User: The target is a DUF2480 family protein from Cyclobacterium xiamenense.

Target sequence: MSEIKNRVASSPIVTIDLESFYEKGDRILFDLEPLLFQGIVVKEKEFRQQVKELDLSVYADKMVGIHCSVDAIIPTWALMLVAVRLREAAREVVIGDLKDLEIHLMAKALRQLDLEALRDKPVVVKGCSKLPVPDYAYGELVRLVLPVVKSLMFGEACSTVPVYKRPKVQGN

Starting minibinder: DDEDFKHFFEGLGKEQILRLFKKIVYHYRKSKSPELRKEFRRIIDNFLKKYGEEYYEEFKKALQ

The two are predicted to dock like this:
């Protein structure tokens, strides 16, 4: 007779360290101001020529945010032209500042999270990070894992703060 | 050559158009370079040509 063991399998706690999802490498901002007529407005012919003439070597293998240091109104198509050009050399390109860049990088990395490895497990999100992990990453982690985890905690190995516990299905 | 203005307004909403117009007028008035003043005036004229009837009162206020 095969033994049917009716016991909850002891699941090891899975620890997630968002520092391990932090994309390492140089961050740089591309400033639109020098491409603007008098720092104010896009003149299309001049702008297209300046984008064509950009020295891309300074952006090689860098993670780039496209921003404007002056209060100018930039048409979306002009932002897209710069993004297209920078992607010829840069590792990553976003239209946004450093905060937007960090969000993009973390969102991209968190797509690699193996949700099936977390299914029905107690999960601890590590509370200390030496790298500047944005708060966005913690919120996105919650969104991704809540459908599959048994519970979610925040903290270190011996000191955790409960955040979520999956409701039990009510019996008949 | 109006290639600088071919898509100048493309993708801009009313609020952005009015904000940009006010910025151009401000810099036109502050510029001491005849060449820059001519170029700012050329830009202003394109706003008036495209939107002068539609935004008449708003542009009139900005030019006062």
């Amino acid at each position: 007779m095969s033994e049917i063991k009716n016991r909850v399998a002891s699941s090891p706690i899975v620890t997630i360290d968002l520092e391990s999802f932090y994309e390492k490498g140089d961050r740089i901002l591309f400033d639109l101001e020098p491409l603007l007529f008098q720092g104010i407005v896009v003149k299309e012919k001049e702008f297209r020529q300046q984008v064509k003439e950009l020295d891309l070597s300074v952006y090689a293998d860098k993670m780039v945010g496209i921003h404007c240091s002056v209060d100018a109104i930039i048409p979306t198509w002009a932002l897209m032209l710069v993004a297209v050009r920078l992607r010829e050399a840069a590792r990553e390109v976003v239209i946004g500042d450093l905060k937007d860049l960090e969000i993009h990088l973390m969102a991209k990395a968190l797509r690699q999270l193996d949700l099936e490895a977390l299914r029905d497990k107690p999960v601890v999100v590590k509370g200390c990070s030496k790298l500047p992990v944005p708060d966005y990453a913690y919120g996105e982690l919650v969104r991704l894992v809540l459908p599959v985890v048994k519970s979610l905690m925040f903290g270190e190995a011996c000191s955790t703060v409960p955040v979520y516990k999956r409701p039990k299905v009510q019996g008949n | 050559d109006d290639e600088d203005f071919k898509h100048f307004f493309e993708g801009l909403g009313k609020e952005q158009i009015l904000r940009l117009f006010k910025k151009i007028v401000y810099h036109y008035r502050k510029s001491k370079s005849p060449e820059l003043r001519k170029e700012f005036r050329r830009i202003i004229d394109n706003f008036l040509k495209k939107y002068g009837e539609e935004y008449y009162e708003e542009f009139k206020k900005a030019l006062q």

Model: Every structure and outcome here is a computed prediction, and none rests on measured binding.

User: What does F8->M do in the binder's first helix?

Model: The modelled interface improves, so this design becomes the incumbent. F8 rests against the target's V41, whereas M8 only grazes V41, V42 and P75. The binder's I24 gains contact with target I40, while its D1 loses a salt bridge to K45. A flexible methionine may let neighboring side chains settle more comfortably than a rigid ring does.

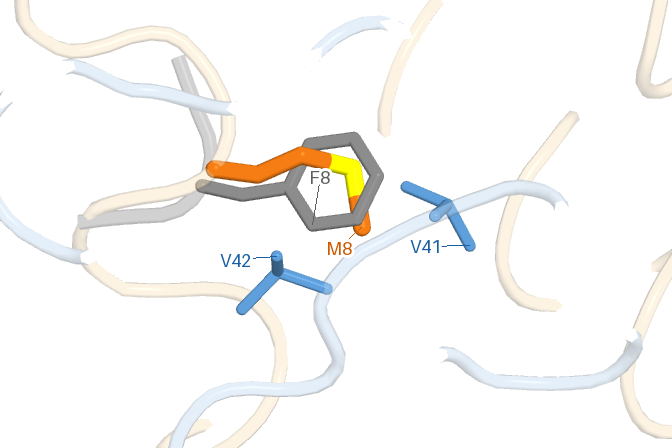
F8->M near target V41 and V42, with the old side chain gray, the new one orange and target residues blue. Throughout, dashed lines are the polar contacts of just the one model drawn; the text goes by what most predictions agree on, which may be fewer bonds.

User: What about M8->W/E39->D?

Model: The pair is predicted to destabilize the complex severely, and no reliable binding arrangement emerges. Tryptophan may crowd the space by the target's V41, and the shorter aspartate may weaken E39's salt bridge to target K43. Either could be responsible.

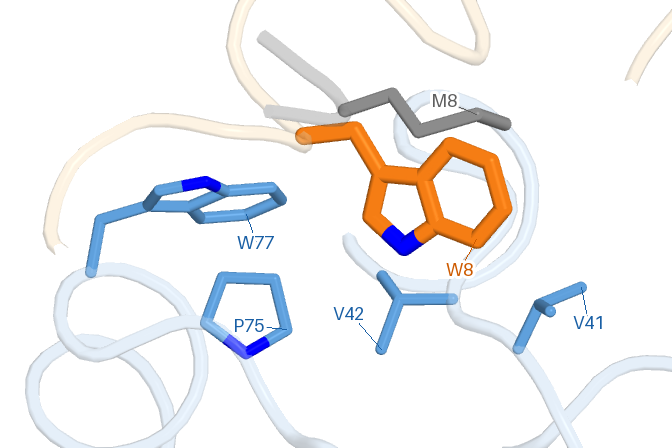
M8->W with target V41, V42, P75 and W77.

User: And F40->H, in helix 3?

Model: By the model, this design is far less likely to bind. F40 lies against the target's F37, Q38 and I40, but with histidine the binder cannot be placed with any certainty. A smaller, more polar ring probably suits this largely hydrophobic patch poorly.

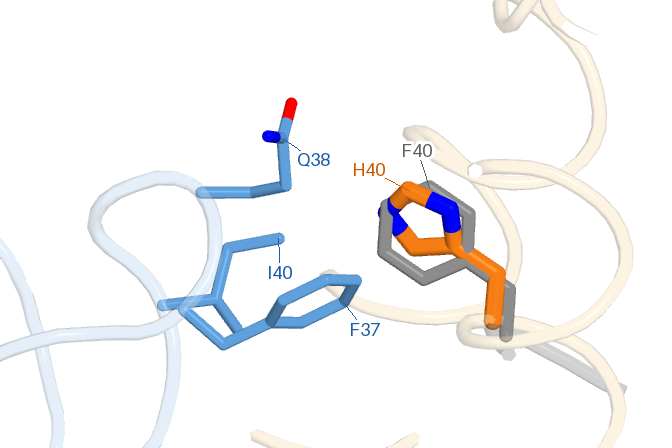
F40->H beside target F37, Q38 and I40.

User: How does E10->Q/L20->I fare?

Model: The modelled interface deteriorates sharply. In the binder's loop, Q10 keeps the contact with target W77. In helix 2, L20 touches both V41 and I73 of the target, while I20 reaches only I73, and the binder's K23 loses packing against D71 and I73. Isoleucine's branching near the backbone may fit badly, though the two mutations cannot be separated.

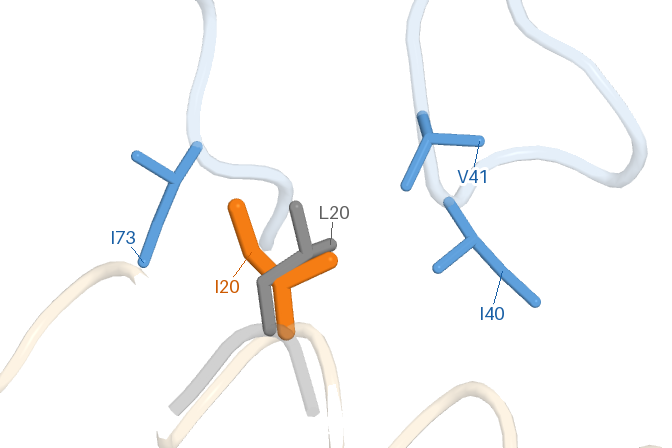
L20->I among target I40, V41 and I73.

User: What happens with R19->D/K23->Y in helix 2?

Model: This is expected to hurt badly, and the model finds no convincing placement for the binder. In the incumbent, R19 and K23 both form salt bridges with the target's D71 and lean on I73. Removing both positive charges and adding a negative one plausibly turns attraction into repulsion.

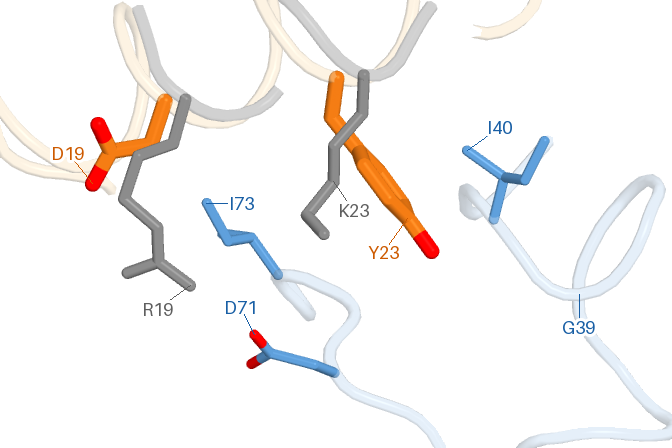
R19->D/K23->Y with target G39, I40, D71 and I73.

User: And D4->N/F40->Y?

Model: Together they are predicted to stabilize the complex, and both join M8 in the new incumbent. D4, in helix 1, hydrogen bonds to the target backbone at K45 and E46 but sits near E46's negative charge. Neutral N4 keeps those bonds, adds one to the E44 backbone and presumably relieves the repulsion. Y40 retains target F37 and I40 but lets go of Q38, and the binder's R19 loses its bridge to D71. Neither mutation can take the credit alone.

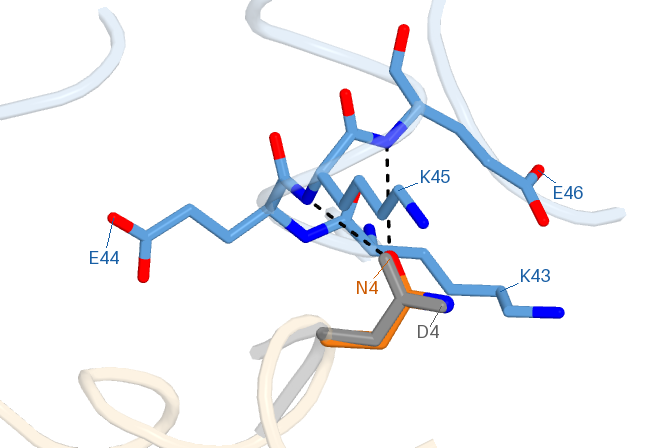
D4->N alongside target K43, E44, K45 and E46.

User: What does L12->Y do in the loop after helix 1?

Model: It makes binding less likely, by the model. Tyrosine keeps leucine's contacts with target I73 and P75 and adds a hydrogen bond to the I73 backbone. The binder's loop also gains bonds to T76 and W77, but its H7 loses both packing and a hydrogen bond with W77. That loss may outweigh the gains.

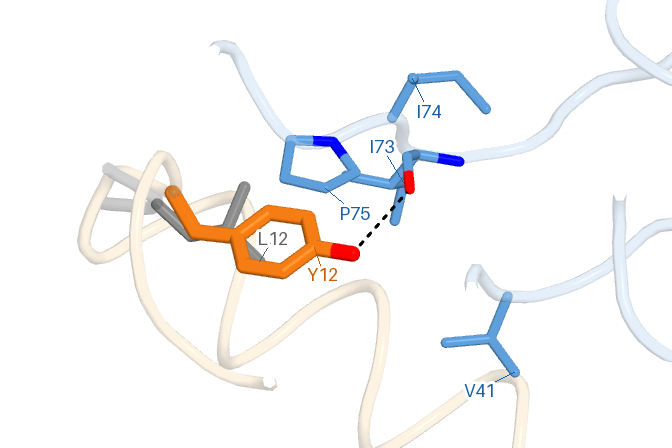
L12->Y with target V41, I73, I74 and P75.

User: What about E3->L, near the start of helix 1?

Model: The modelled interface deteriorates. E3 lies along the target's K45, whereas L3 merely brushes E44 and K45, and the binder's H7 loses a backbone hydrogen bond with E44. An acidic side chain probably suits the neighboring lysine better than a hydrophobic one.

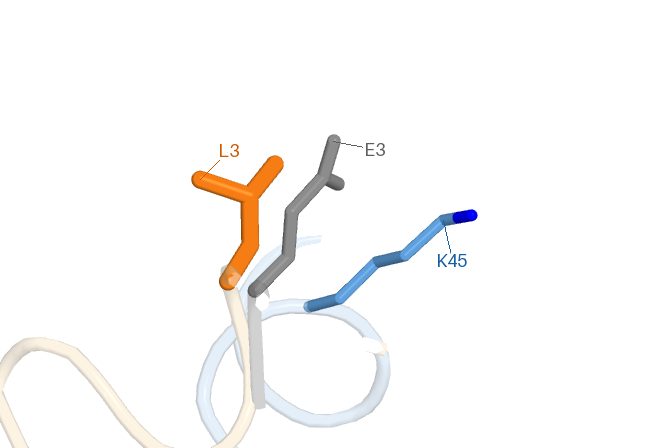
E3->L next to target K45.

User: And H27->I, further along helix 2?

Model: A large destabilization of the complex is predicted. Both side chains touch the target's I40, but the binder's Y40 now loses that residue, K23 loses its salt bridge to D71, and E3 leaves K45. Histidine's flat shape may keep its neighbors in place in a way that isoleucine cannot.

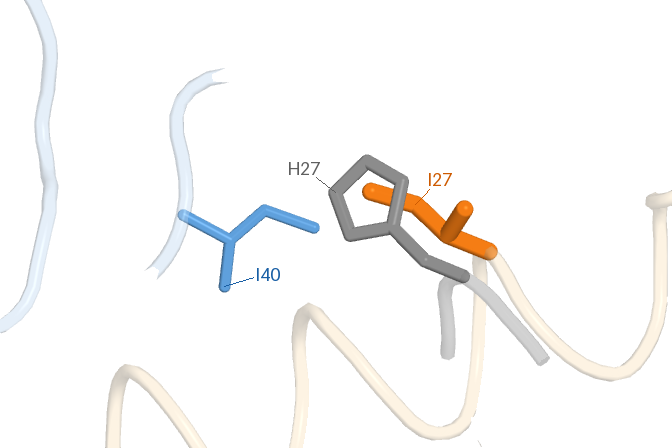
H27->I beside target I40.

User: How does E15->A/Y40->I turn out?

Model: It is expected to hurt. Position 15, in helix 2, makes no lasting contact with the target as either residue. At binder position 40, isoleucine gives up the ring's contacts with target F37 and I40 and only skims V41 and I73. The binder docks differently, with its N4 and H7 each losing a hydrogen bond. The missing ring is a plausible cause, but it is not isolated.

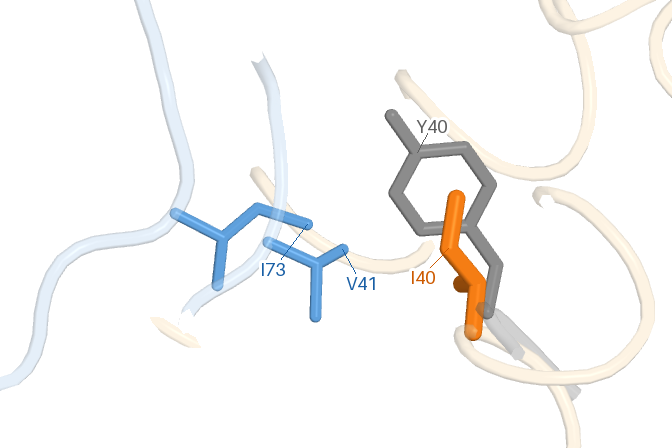
Y40->I near target V41 and I73, with the old binder superimposed on the new pose.

User: What does Q16->L do in helix 2?

Model: The predicted stability of the complex is essentially unchanged, so the incumbent stays. Q16 rests on the target's I73, and leucine makes only glancing contact there, while the binder's M8 gains contact with V41. Extra hydrophobicity at 16 seems to bring little.

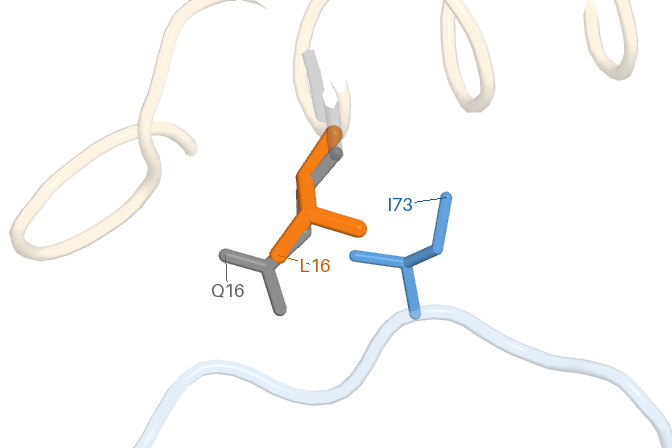
Q16->L beside target I73.

User: And L36->P/Y40->F, both in helix 3?

Model: The modelled interface holds about level, and neither is kept. P36 retains target Q38 but loses leucine's contact with F37, while F40 touches F37, I40 and again Q38. Either aromatic ring appears workable at binder position 40, although opposing effects of the two mutations could be cancelling.

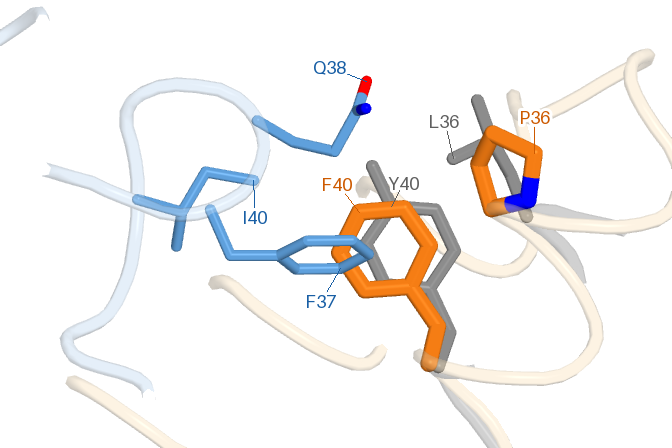
L36->P/Y40->F with target F37, Q38 and I40.

User: What about E10->V in the loop?

Model: This is expected to help, and V10 is carried into the new incumbent. Like glutamate, valine sits against the target's W77, and it also makes a backbone hydrogen bond with that residue. The binder's R19 regains its bridge to D71, though H7 loses a backbone bond with E44. A small hydrophobic side chain is probably a better partner for the indole ring than a charged one.

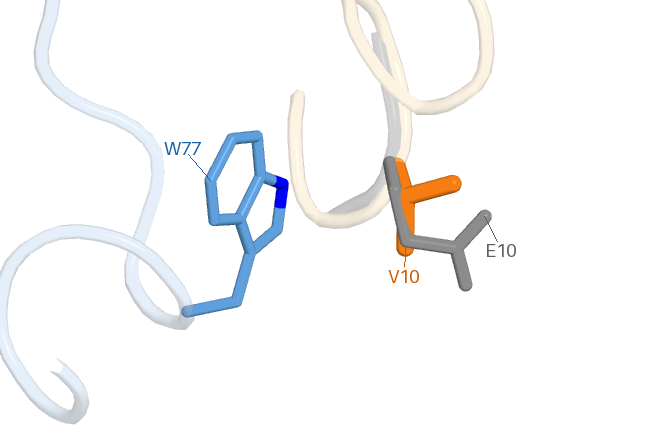
E10->V against target W77.

User: What happens with Q16->N?

Model: By the model, binding is about as likely as before, and Q16 stays. The shorter amide still touches the target's I73 and no other contact changes, so glutamine's extra length appears dispensable.

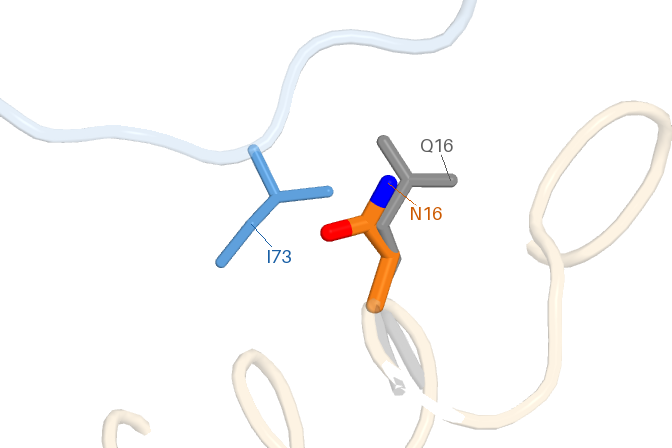
Q16->N next to target I73.

User: And K23->Y on its own?

Model: It is predicted to destabilize the complex. K23 touches target D71 and I73, forming both a salt bridge with D71 and a hydrogen bond to its backbone. Tyrosine trades all of this for contact with target I40. Lysine therefore seems valuable even while the binder's R19 is present.

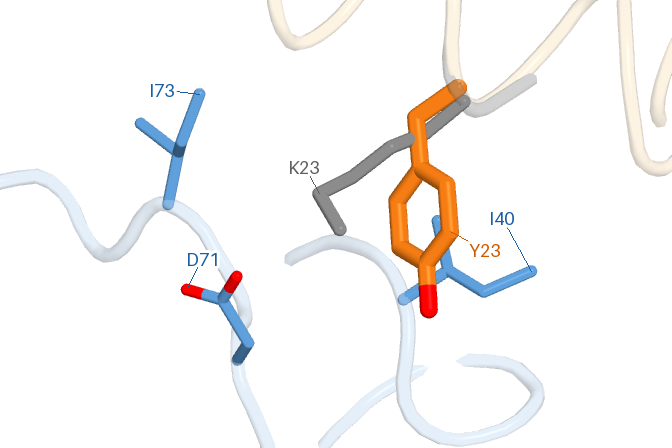
K23->Y with target I40, D71 and I73.

User: How does L12->F compare with the incumbent?

Model: It is expected to make little difference, so leucine remains. Phenylalanine keeps target I73 and P75 and adds I74, while the binder's V10 loses its hydrogen bond with W77. A ring can apparently fit, which hints that tyrosine's hydroxyl was the earlier difficulty, though that design lacked V10.

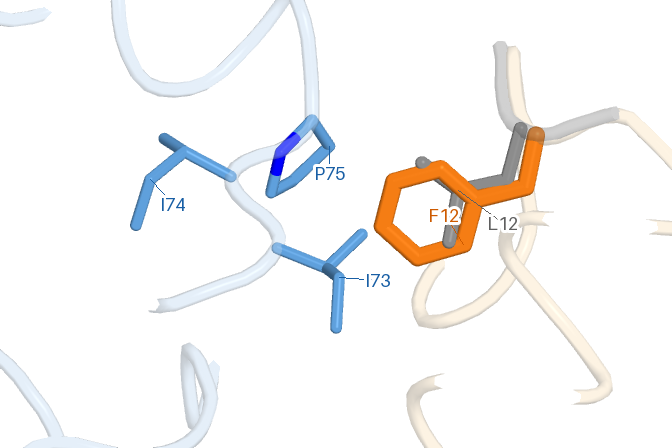
L12->F beside target I73, I74 and P75.

User: What about Q16->I?

Model: Here the modelled interface deteriorates. Isoleucine still touches the target's I73, but the binder loses V10's hydrogen bond with W77, L12's contact with P75 and R19's bridge to D71. Since leucine and asparagine are tolerated, branching next to the backbone may be what disturbs helix 2 and the adjoining loop.

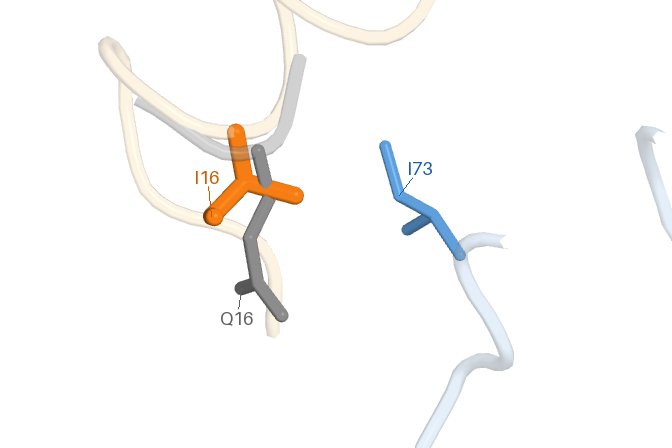
Q16->I against target I73.

User: And E39->P, in helix 3?

Model: The design is much less likely to bind, by the model. E39 touches target F37 and K43 and forms a salt bridge with the lysine; proline keeps only F37. The binder's L36 and I24 also lose contact with target F37 and I40, respectively. Proline may distort the helix as well as removing the charge.

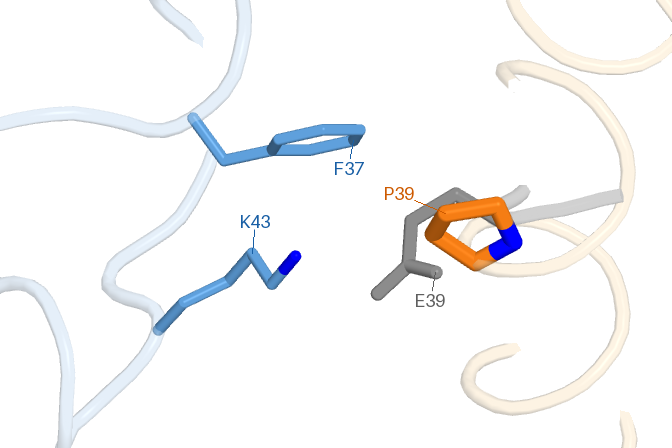
E39->P with target F37 and K43.

User: What does E39->F do?

Model: It is predicted to destabilize the complex greatly. Phenylalanine touches target F37, V41 and K43 but cannot form the salt bridge, and the binder's N4 and V10 lose hydrogen bonds. Both this and proline remove the pairing with K43, suggesting that added hydrophobic contact cannot replace it.

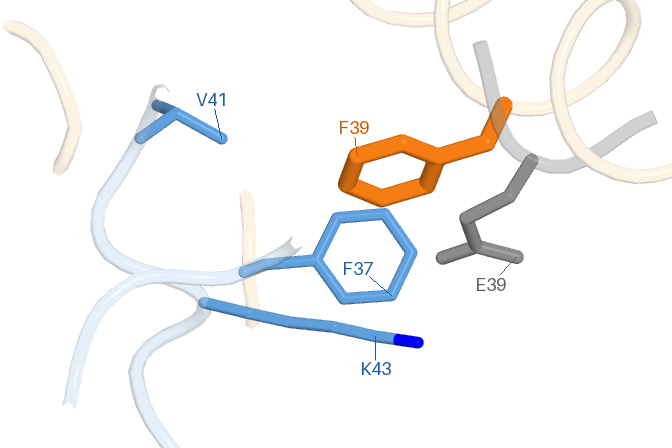
E39->F among target F37, V41 and K43.

User: Which design is best overall?

Model: The incumbent carrying D4->N/F8->M/E10->V/F40->Y. Its interface is modelled with confidence, and it is predicted to be far more likely to bind than the starting design.

Final sequence: DDENFKHMFVGLGKEQILRLFKKIVYHYRKSKSPELRKEYRRIIDNFLKKYGEEYYEEFKKALQ

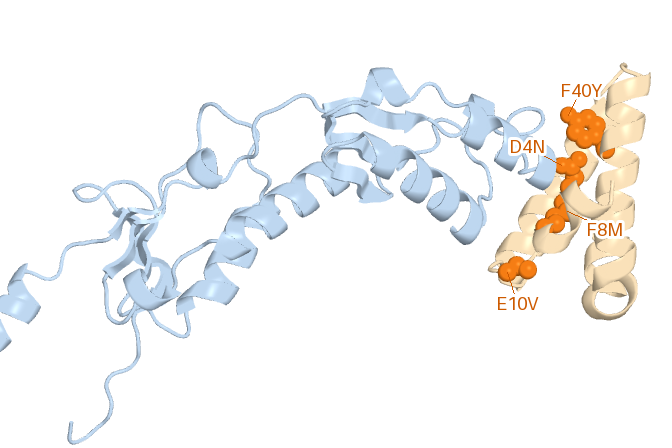
The final complex, with the target pale blue, the binder pale orange and the side chains that differ from the start as orange spheres.

User: So what does this target want from a binder?

Model: The predictions favor well-fitted cover for its hydrophobic residues, with complementary charges around them. Target F37 and I40 suit phenylalanine or tyrosine at binder position 40, with H27 also against I40. The binder's L20 spans V41 and I73, methionine is preferred to phenylalanine at 8, leucine or phenylalanine at 12 covers I73 and P75, and V10 joins H7 against W77.

Among the polar contacts, the predictions favor the binder's K23 and R19 facing target D71, E39 facing K43, and E3 beside K45. Neutral N4 appears to suit the target backbone from E44 to E46, though it arrives only together with Y40.

They disfavor giving up those charge pairs for hydrophobic side chains, as well as histidine at binder position 40, tyrosine at 12, and isoleucine at 16 or 27. Isoleucine at 20 or 40 and tryptophan at 8 are also suspect, but appear only alongside other mutations.